The target is a UspA domain-containing protein from Desulfovibrionaceae.

Target sequence: MEIKRILLPVDGSKSSLTAAGEAASLANIFTADVLLVHCNEVFPNLKQHLDYAREVAKLSNEILGPARDILQDHNIRYVERVVDGSPAEEIAELARREKCDLIVMSSRGRTVLEGLLLGSVTQRVLKLAPCRVLVIPAGS

Starting nanobody, numbered sequentially along the chain: EVQLVESGGGLVQAGGSLGLSCSASGLILSSYFNGWYRQAPGKQREFVARIMNDGRTNYADTVKGRFTISRDNAKNTVYLQMNSLKPEDTAVYYCSSGEPFEEDYWGQGTLVTVSS

Folding the sequences together gives this model.
């Protein structure tokens, strides 16, 4: 098994940061590059002007920051990307376009529903992914 | 035209030391991730050491504590100091330079032979 390109989606949750730690460990083992990504969902009823774009960029950087720190602390070669759209579809398309070998993500995201093993984004990524997916249990 | 040229390879006794150099032309090494890889006969190329554009370093477990990567920005050169050499360190050593998710530039390699 040869892993050279790992896709790491994050959403600001503690569980996505646990997944970032696991991705960093795997990247060291395989000497792989990491693509750190956050997907902004479209917000209805917002005006199209400069303040919206600045606020979205600010929130995206806040979400990416803790995962970035984890990758830097492990000396991982990484690139950051922010995409807009439906998270599972954008994650799968980005993995295809960037020829990622592995997606590392948590079992759940920002919304934790009692009794669910996998969040809706993770479930859809498992259906759409063009490559292997490593799912990290939330709450480990 | 980008060129990476390794030098410093040779024959050394087990327990000895050897320093490798990689000189670059056509790019500025400090703007990139720089690395050393090695390939023994009949084996796949494996990672040895990396220095980031911000100066942080990373090493393969098999060489930690014995090998040191460094960079001289004024000379546009990256080095690999190899101490406490073992016969299993015998390989062709390759210098690399690149950015994540891009194709790396590679040197032609320099042979290191460690005799027991």
């Amino acid at each position: 098994m040869e892993i050279k390109r790992i896709l790491l989606p994050v959403d600001g949750s503690k569980s996505s940061l646990t997944a970032a730690g696991e991705a960093a460990s795997l990247a060291n083992i395989f000497t792989a590059d990491v693509l750190l990504v956050h997907c902004n969902e479209v917000f209805p009823n917002l005006k199209q002007h400069l303040d919206y774009a600045r606020e979205v960029a600010k929130l995206s950087n806040e979400i990416l920051g803790p995962a970035r720190d984890i990758l830097q602390d492990h000396n991982i070669r990484y690139v950051e990307r922010v995409v807009d759209g439906s998270p599972a579809e954008e994650i799968a398309e980005l993995a295809r376009r960037e020829k990622c070998d592995l997606i590392v993500m948590s079992s759940r995201g920002r919304t934790v529903l009692e009794g669910l093993l996998l969040g809706s984004v993770t479930q859809r990524v498992l259906k759409l992914a063009p490559c292997r997916v490593l799912v990290i249990p939330a709450g480990s | 035209e980008v060129q990476l040229v390794e030098s410093g390879g040779g024959l050394v006794q087990a327990g000895g030391s050897l320093g490798l150099s990689c000189s670059a032309s056509g790019l500025i090494l400090s703007s990139y991730f720089n690395g050393w890889y090695r390939q023994a006969p009949g084996k796949q190329r494996e990672f040895v050491a990396r220095i980031m554009n911000d100066g942080r370093t990373n090493y393969a477990d098999t060489v930690k504590g014995r090998f040191t990567i460094s960079r001289d920005n004024a000379k546009n050169t990256v080095y690999l100091q190899m101490n406490s050499l073992k016969p299993e360190d015998t390989a062709v050593y390759y210098c690399s330079s690149g950015e994540p998710f891009e194709e790396d530039y590679w040197g032609q390699g320099t042979l290191v032979t460690v005799s027991s």

All structures here, and every shift in binding for better or worse, are computed predictions that no measurement has confirmed.

Problem: The starting binder has no reliably modelled position on the target, so its contacts are unknown. What does R56G, in its CDR2 loop, do?

Solution: The variant is less likely to bind, by the model. It cannot be placed either, so no contact explains the cost of removing the arginine. The start remains the running best.

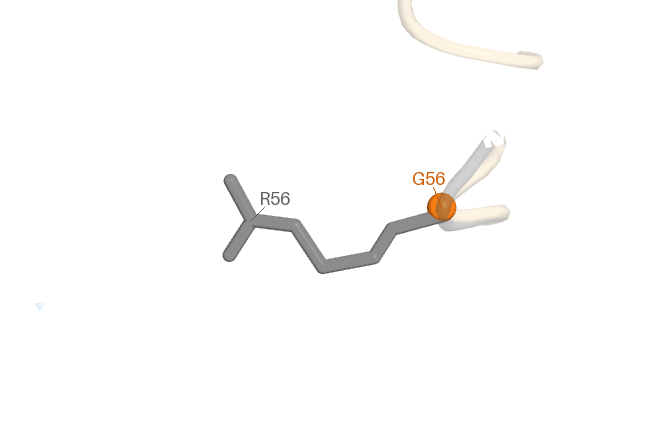
R56G, with the old binder laid onto the new pose, the old side chain gray and the new one orange; target residues, blue in close-ups, are too distant to appear. Here and below, any dashes link polar atoms that lie close in one sampled model; the discussion ignores those that don't recur across predictions.

Problem: R50L exchanges another CDR2 arginine, its partners also unknown, for a hydrophobic leucine. How does the binder fare?

Solution: By the model, binding becomes less likely, and the substitution is dropped. The placement is still too uncertain to suggest why.

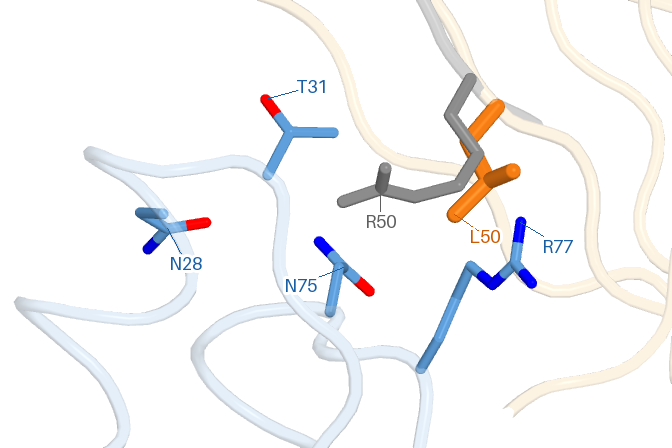
R50L with target N28, T31, N75 and R77.

Problem: In the binder's CDR3, F101L replaces an aromatic ring, with no assignable contacts, by a smaller branched side chain. What follows?

Solution: This design is also less likely to bind than the start, by the model. It has no settled position from which to read a cause.

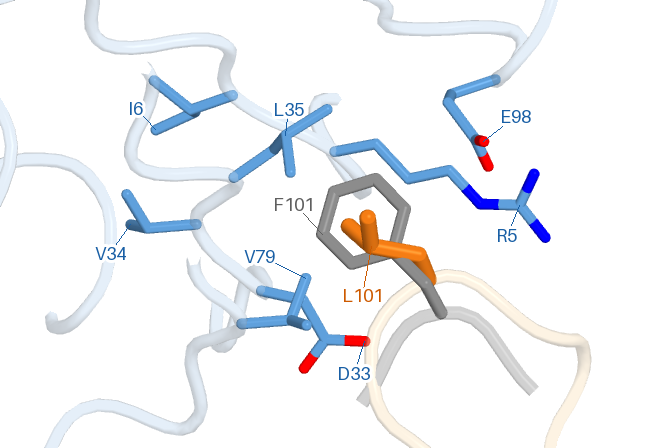
F101L among target residues including R5, D33, L35 and V79.

Problem: F33L+R56K+D104N alters all three CDRs of the unplaced binder, removing a ring, swapping a positive side chain and neutralizing an acid. What is the combined effect?

Solution: The model makes binding less likely, so the start stays. No dependable interface emerges, and the loss cannot be pinned on one substitution.

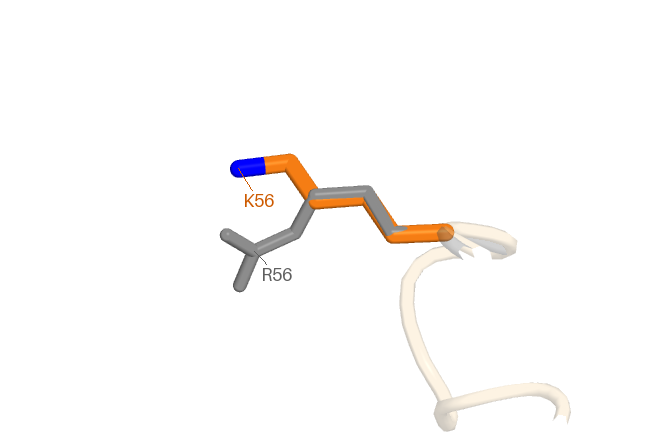
R56K, with the old binder laid onto the new pose and no target residue near enough to draw.

Problem: M52N puts a short polar amide in place of a CDR2 methionine whose contacts are unknown. How does it compare with the start?

Solution: The binder is more likely to bind, by the model, and M52N enters the running best. It now takes a definite position, with its N52 hydrogen bonding to target N75. An amide can both donate and accept hydrogen bonds, which plausibly helps locate CDR2 against this polar target loop.

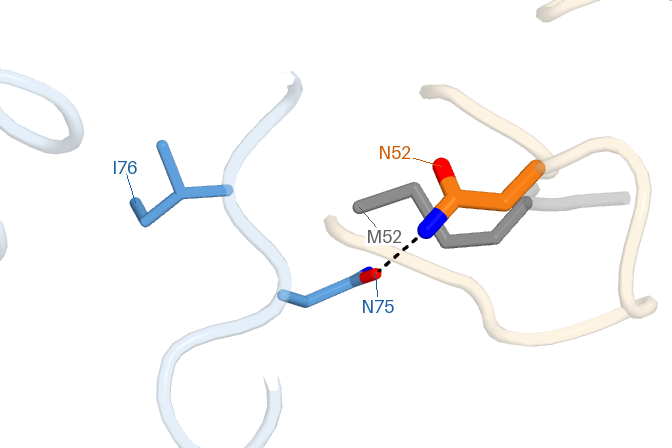
M52N beside target N75 and I76.

Problem: Binder F101 now nestles among target R5, D33, V34, L35, V79, E98 and C100, and its backbone hydrogen bonds to that D33. What happens with F101D?

Solution: The modelled interface deteriorates sharply, and F101 stays. The variant loses its defined position. Aspartate probably cannot cover the nonpolar surface of the target's strands, and it would bring negative charge near target D33 and E98.

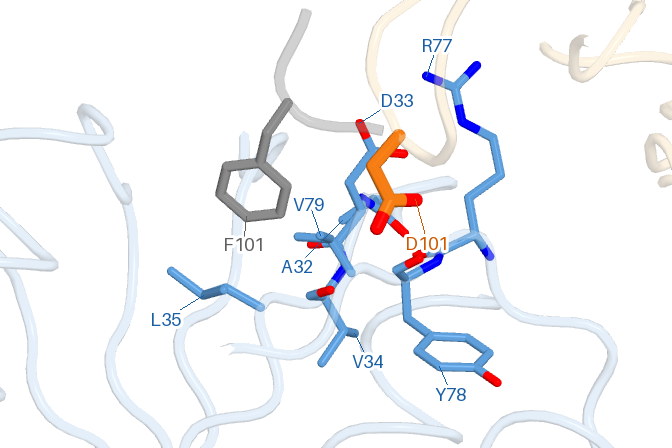
F101D laid onto the earlier design's pose, with target residues including D33, V34, L35 and V79.

Problem: In CDR2, binder R50 hydrogen bonds to the backbone of target N75 and lies against target R77. The backbone of binder T57 also bonds to target N75, while binder N58 grazes target N28 and N75. What does R50Y+T57S+N58Q do?

Solution: Binding becomes far less likely, by the model, and the set is discarded. No reliable placement survives. Losing the arginine's hydrogen bond is one possible cause, but this step does not separate the substitutions.

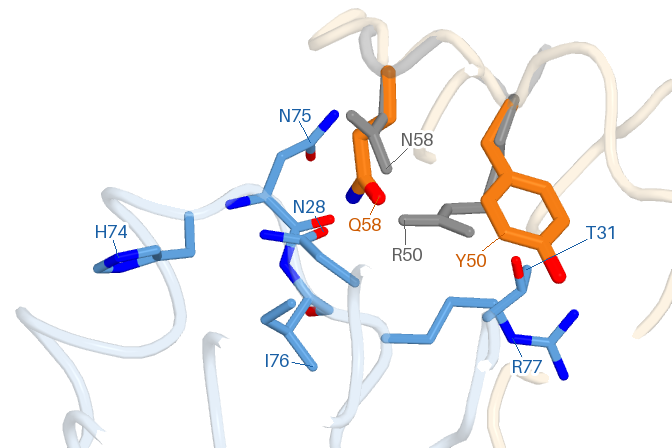
R50Y and N58Q laid onto the earlier design's pose, with target residues including N28, N75 and R77.

Problem: F101L+E102L+D104V makes CDR3 more aliphatic. Binder F101 covers the patch around target L35 and V79, binder E102 skims target R5, and binder D104 forms a salt bridge with target R77. How does the interface respond?

Solution: In the model it deteriorates greatly, leaving the running best unchanged. The variant cannot be placed with confidence. It gives up both the ring and the salt bridge, and either loss could contribute.

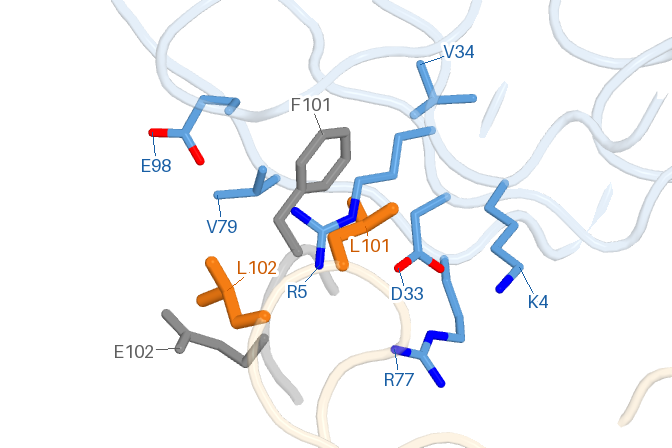
F101L and E102L laid onto the earlier design's pose, with target residues including R5, D33, R77 and V79.

Problem: With M52N in place, binder R56 hydrogen bonds to the backbone of target Q72. What does R56G do in this setting?

Solution: The design is about as likely to bind as before, by the model, and is not carried forward. Binder G56 only brushes target N75, and the bond from binder N52 to that residue disappears along with the arginine's own. The contacts do not explain why these losses cost so little.

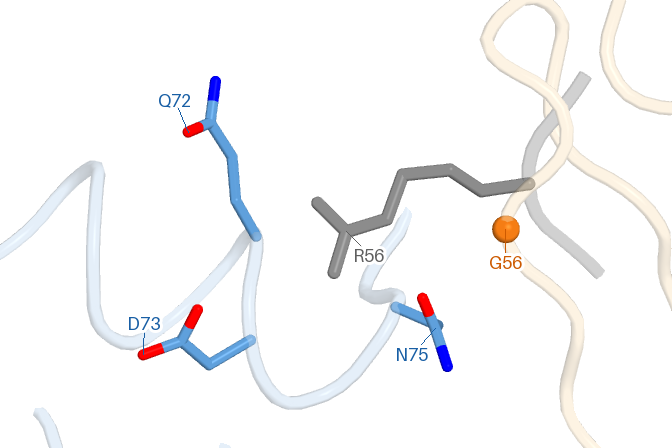
R56G near target Q72, D73 and N75.

Problem: Binder E99, in CDR3, makes a backbone hydrogen bond to target R77. What comes of trading its acid for a hydrophobic side chain with E99L?

Solution: The modelled interface improves, and E99L joins the running best. The backbone bond persists, as it needs no particular side chain. Binder F47 shifts from target T31 to N75, and binder N58 and the backbone of binder Y59 gain hydrogen bonds to N75, while binder N52 and R56 lose their bonds to the target. The benefit may come from this resettling, since L99 gains no partner itself.

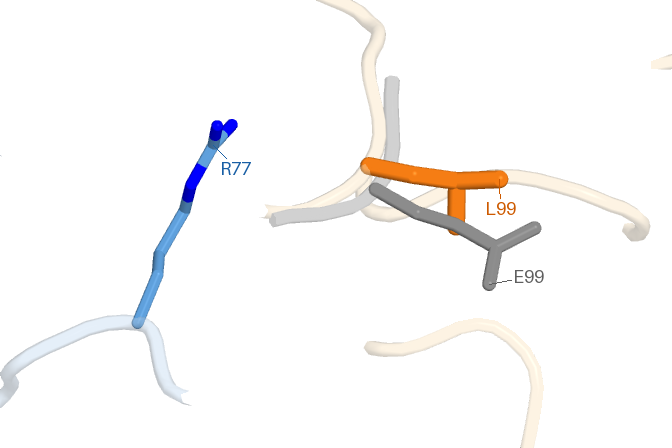
E99L beside target R77.

Problem: Binder E102, another CDR3 acid, has only glancing contact with target R5 and R77. What does E102I bring?

Solution: The modelled interface deteriorates, so E102 is kept. Isoleucine makes the same faint contacts. A negative charge near these target arginines may offer an attraction that needs no close fit and that isoleucine cannot supply.

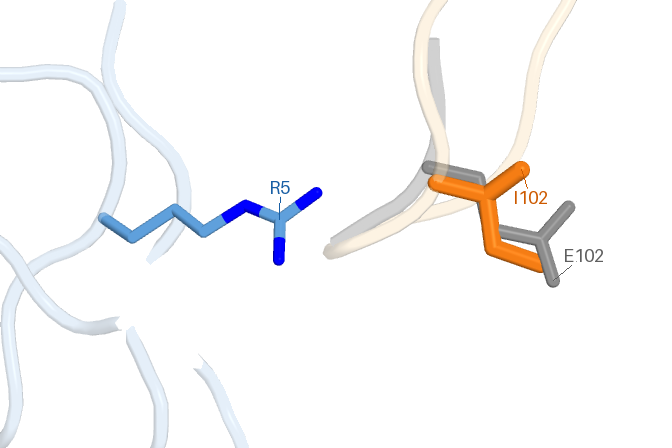
E102I beside target R5.

Problem: In CDR1, binder F33 rests against target R77. How does the larger ring of F33W fare?

Solution: This variant is more likely to bind, by the model, and becomes the running best. Binder W33 still lies on target R77, and its broader, electron-rich ring probably suits the arginine better. Elsewhere, binder Y37 gains contact with target T31 and binder F101 with target V79, while binder P100 eases away from target D33 and Y78.

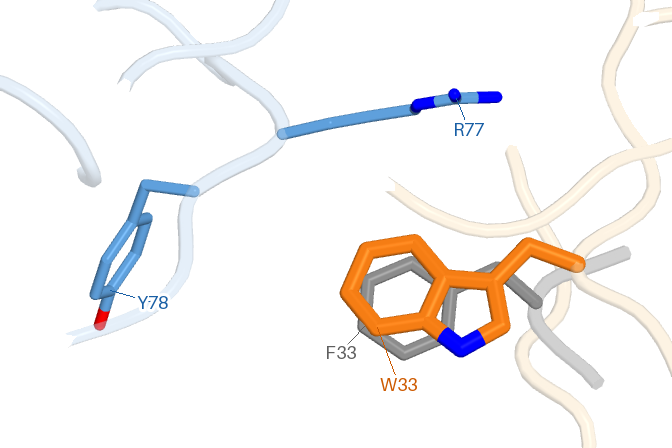
F33W with target R77 and Y78.

Problem: Binder N53 and D54 have no lasting contact with the target, and binder N58 only just reaches target N75. What is the effect of N53T+D54A+N58Q in CDR2?

Solution: The modelled interface improves, and all three are carried forward. Binder T53 and A54 still lack steady partners, but the longer Q58 hydrogen bonds to target N28. Binder W33 spreads onto target N75 and I76, and binder F47 moves from target N75 back to T31. Binder Y37 and R50 lose their packing against target T31 and R77, respectively. Glutamine's reach may help, though no substitution is tested alone.

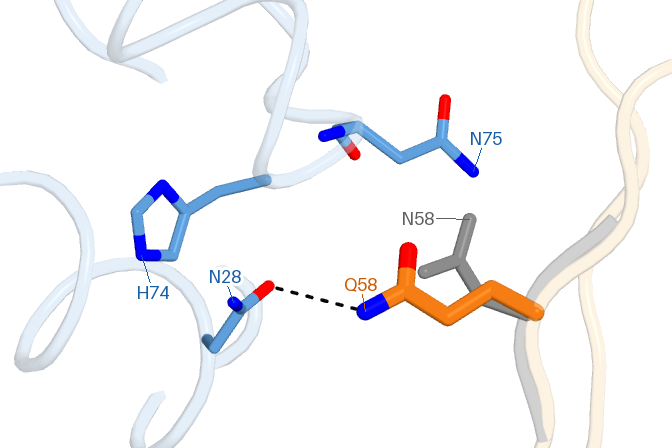
N58Q, with the old binder laid onto the new pose, near target N28, H74 and N75.

Problem: In the running best, binder N52 again hydrogen bonds to target N75. Binder R56 leans on that residue and bonds to the backbone of target Q72 and D73, while binder G98, in CDR3, grazes target R77. What does N52Q+R56S+G98S do?

Solution: By the model, the result is far less likely to bind, and it is set aside. Its position becomes uncertain. A longer amide and a much shorter serine could disrupt the CDR2 hydrogen bonds, although G98S may share responsibility.

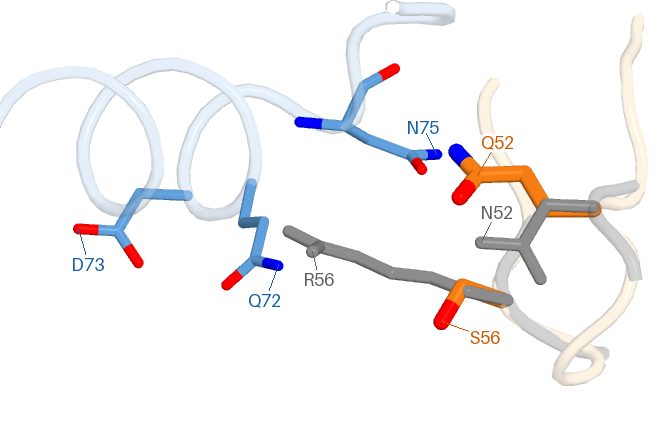
R56S and N52Q laid onto the earlier design's pose, with target Q72, D73 and N75.

Problem: Binder R50 hydrogen bonds to the backbone of target N75 but sits near the like charge of target R77. How does R50K compare?

Solution: The modelled interface deteriorates, and R50 stays. Lysine keeps the hydrogen bond and no longer sits so close to target R77, so the contacts do not explain the loss. Arginine's broad, flat end may simply fit better.

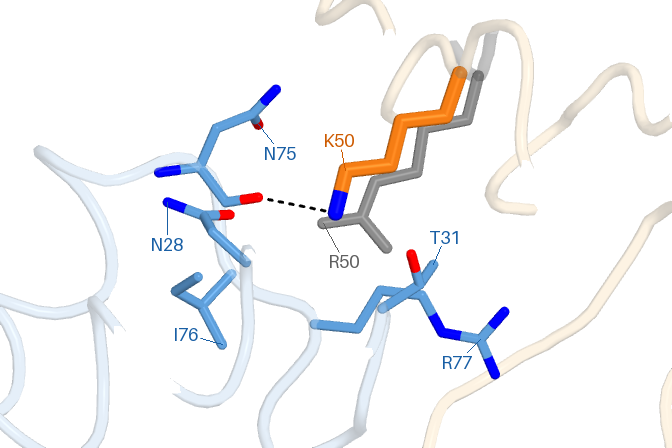
R50K with target residues including N75, I76 and R77.

Problem: Binder R56 now reaches the backbone of both Q72 and D73 in a target helix and lies along target N75. What does R56G do to this running best?

Solution: A large deterioration of the modelled interface follows, and R56 is retained. Glycine keeps only a light touch on target N75, and a new backbone bond from binder T57 to that residue does not compensate. The same substitution made little difference when the arginine was less engaged, which suggests that its value depends on the surrounding design.

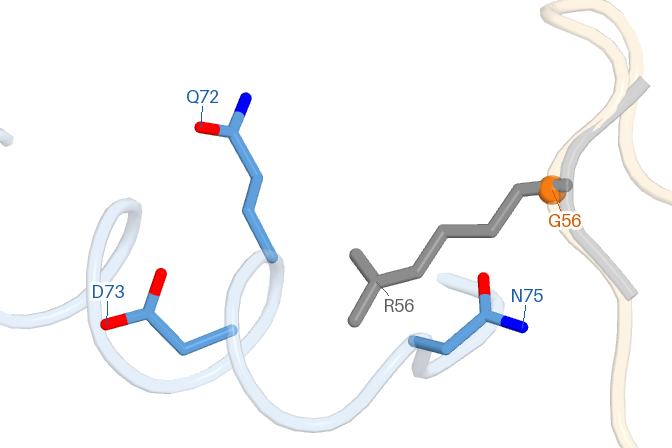
R56G with target Q72, D73 and N75.

Problem: The site around binder F101 includes the target's acidic D33 and E98 as well as its nonpolar V34, L35 and V79. What does a positive charge do there, with F101K?

Solution: The design is much less likely to bind, by the model, and is dropped. It has no dependable placement. With aspartate also faring badly, the likely need is for a ring's nonpolar surface, which neither charged side chain provides.

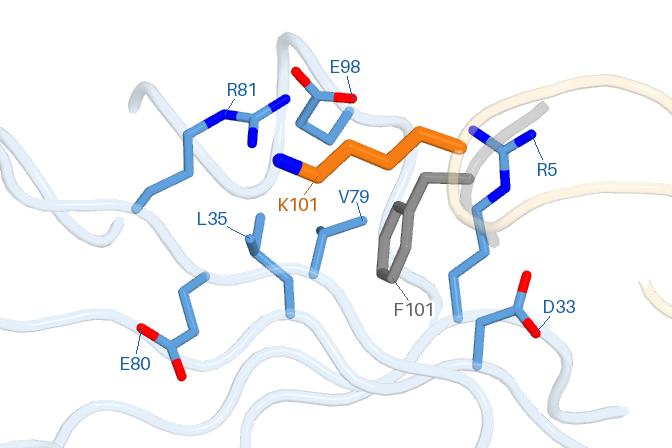
F101K laid onto the earlier design's pose, with target residues including R5, D33, L35, V79 and E98.

Problem: F101Y keeps the binder ring that sits against target V34, L35 and V79, adding only a hydroxyl. What is the result?

Solution: The modelled interface deteriorates severely, and the running best stands. Even this variant cannot be placed reliably. The site may have no room for the hydroxyl, or may bury it without a hydrogen bond partner.

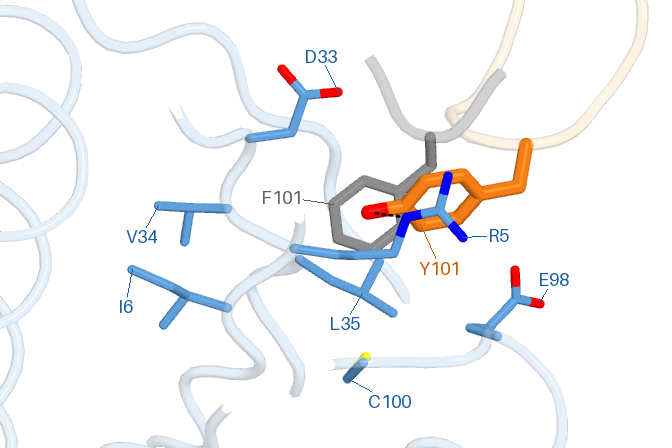
F101Y among target residues including R5, D33, V34, L35, E98 and C100.

The best design overall carries F33W+M52N+N53T+D54A+N58Q+E99L. By the model it is far more likely to bind than the start, and its interface is predicted with confidence.

Final sequence: EVQLVESGGGLVQAGGSLGLSCSASGLILSSYWNGWYRQAPGKQREFVARINTAGRTQYADTVKGRFTISRDNAKNTVYLQMNSLKPEDTAVYYCSSGLPFEEDYWGQGTLVTVSS

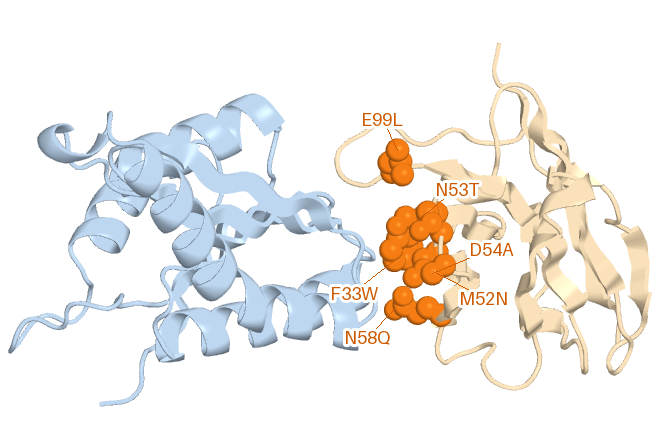
The whole final complex, with the target pale blue, the binder pale orange and the side chains that differ from the start as orange spheres.

Against this target, the predictions favor a phenylalanine at binder position 101, set into the patch around target V34, L35 and V79. They also favor surrounding target R77 with the binder's broad W33 ring, its P100, a backbone hydrogen bond from its L99 and a salt bridge from its D104, though that acid is never changed alone.

In CDR2, the predictions favor polar side chains with the reach to hydrogen bond around the target's N75 loop. These are a short amide at binder position 52 and arginines at 50 and 56 that bond to the target backbone. Binder Q58 adds a bond to target N28, but its benefit is seen only together with T53 and A54. Framework residue F47 of the binder rests on target T31.

The predictions argue against a charge, a hydroxyl or a smaller aliphatic side chain at binder position 101, and against replacing either of those CDR2 arginines, even with lysine at 50. Swapping a binder acid for a hydrophobic residue is favored at 99 but disfavored at 102, where glutamate lies near target R5 and R77.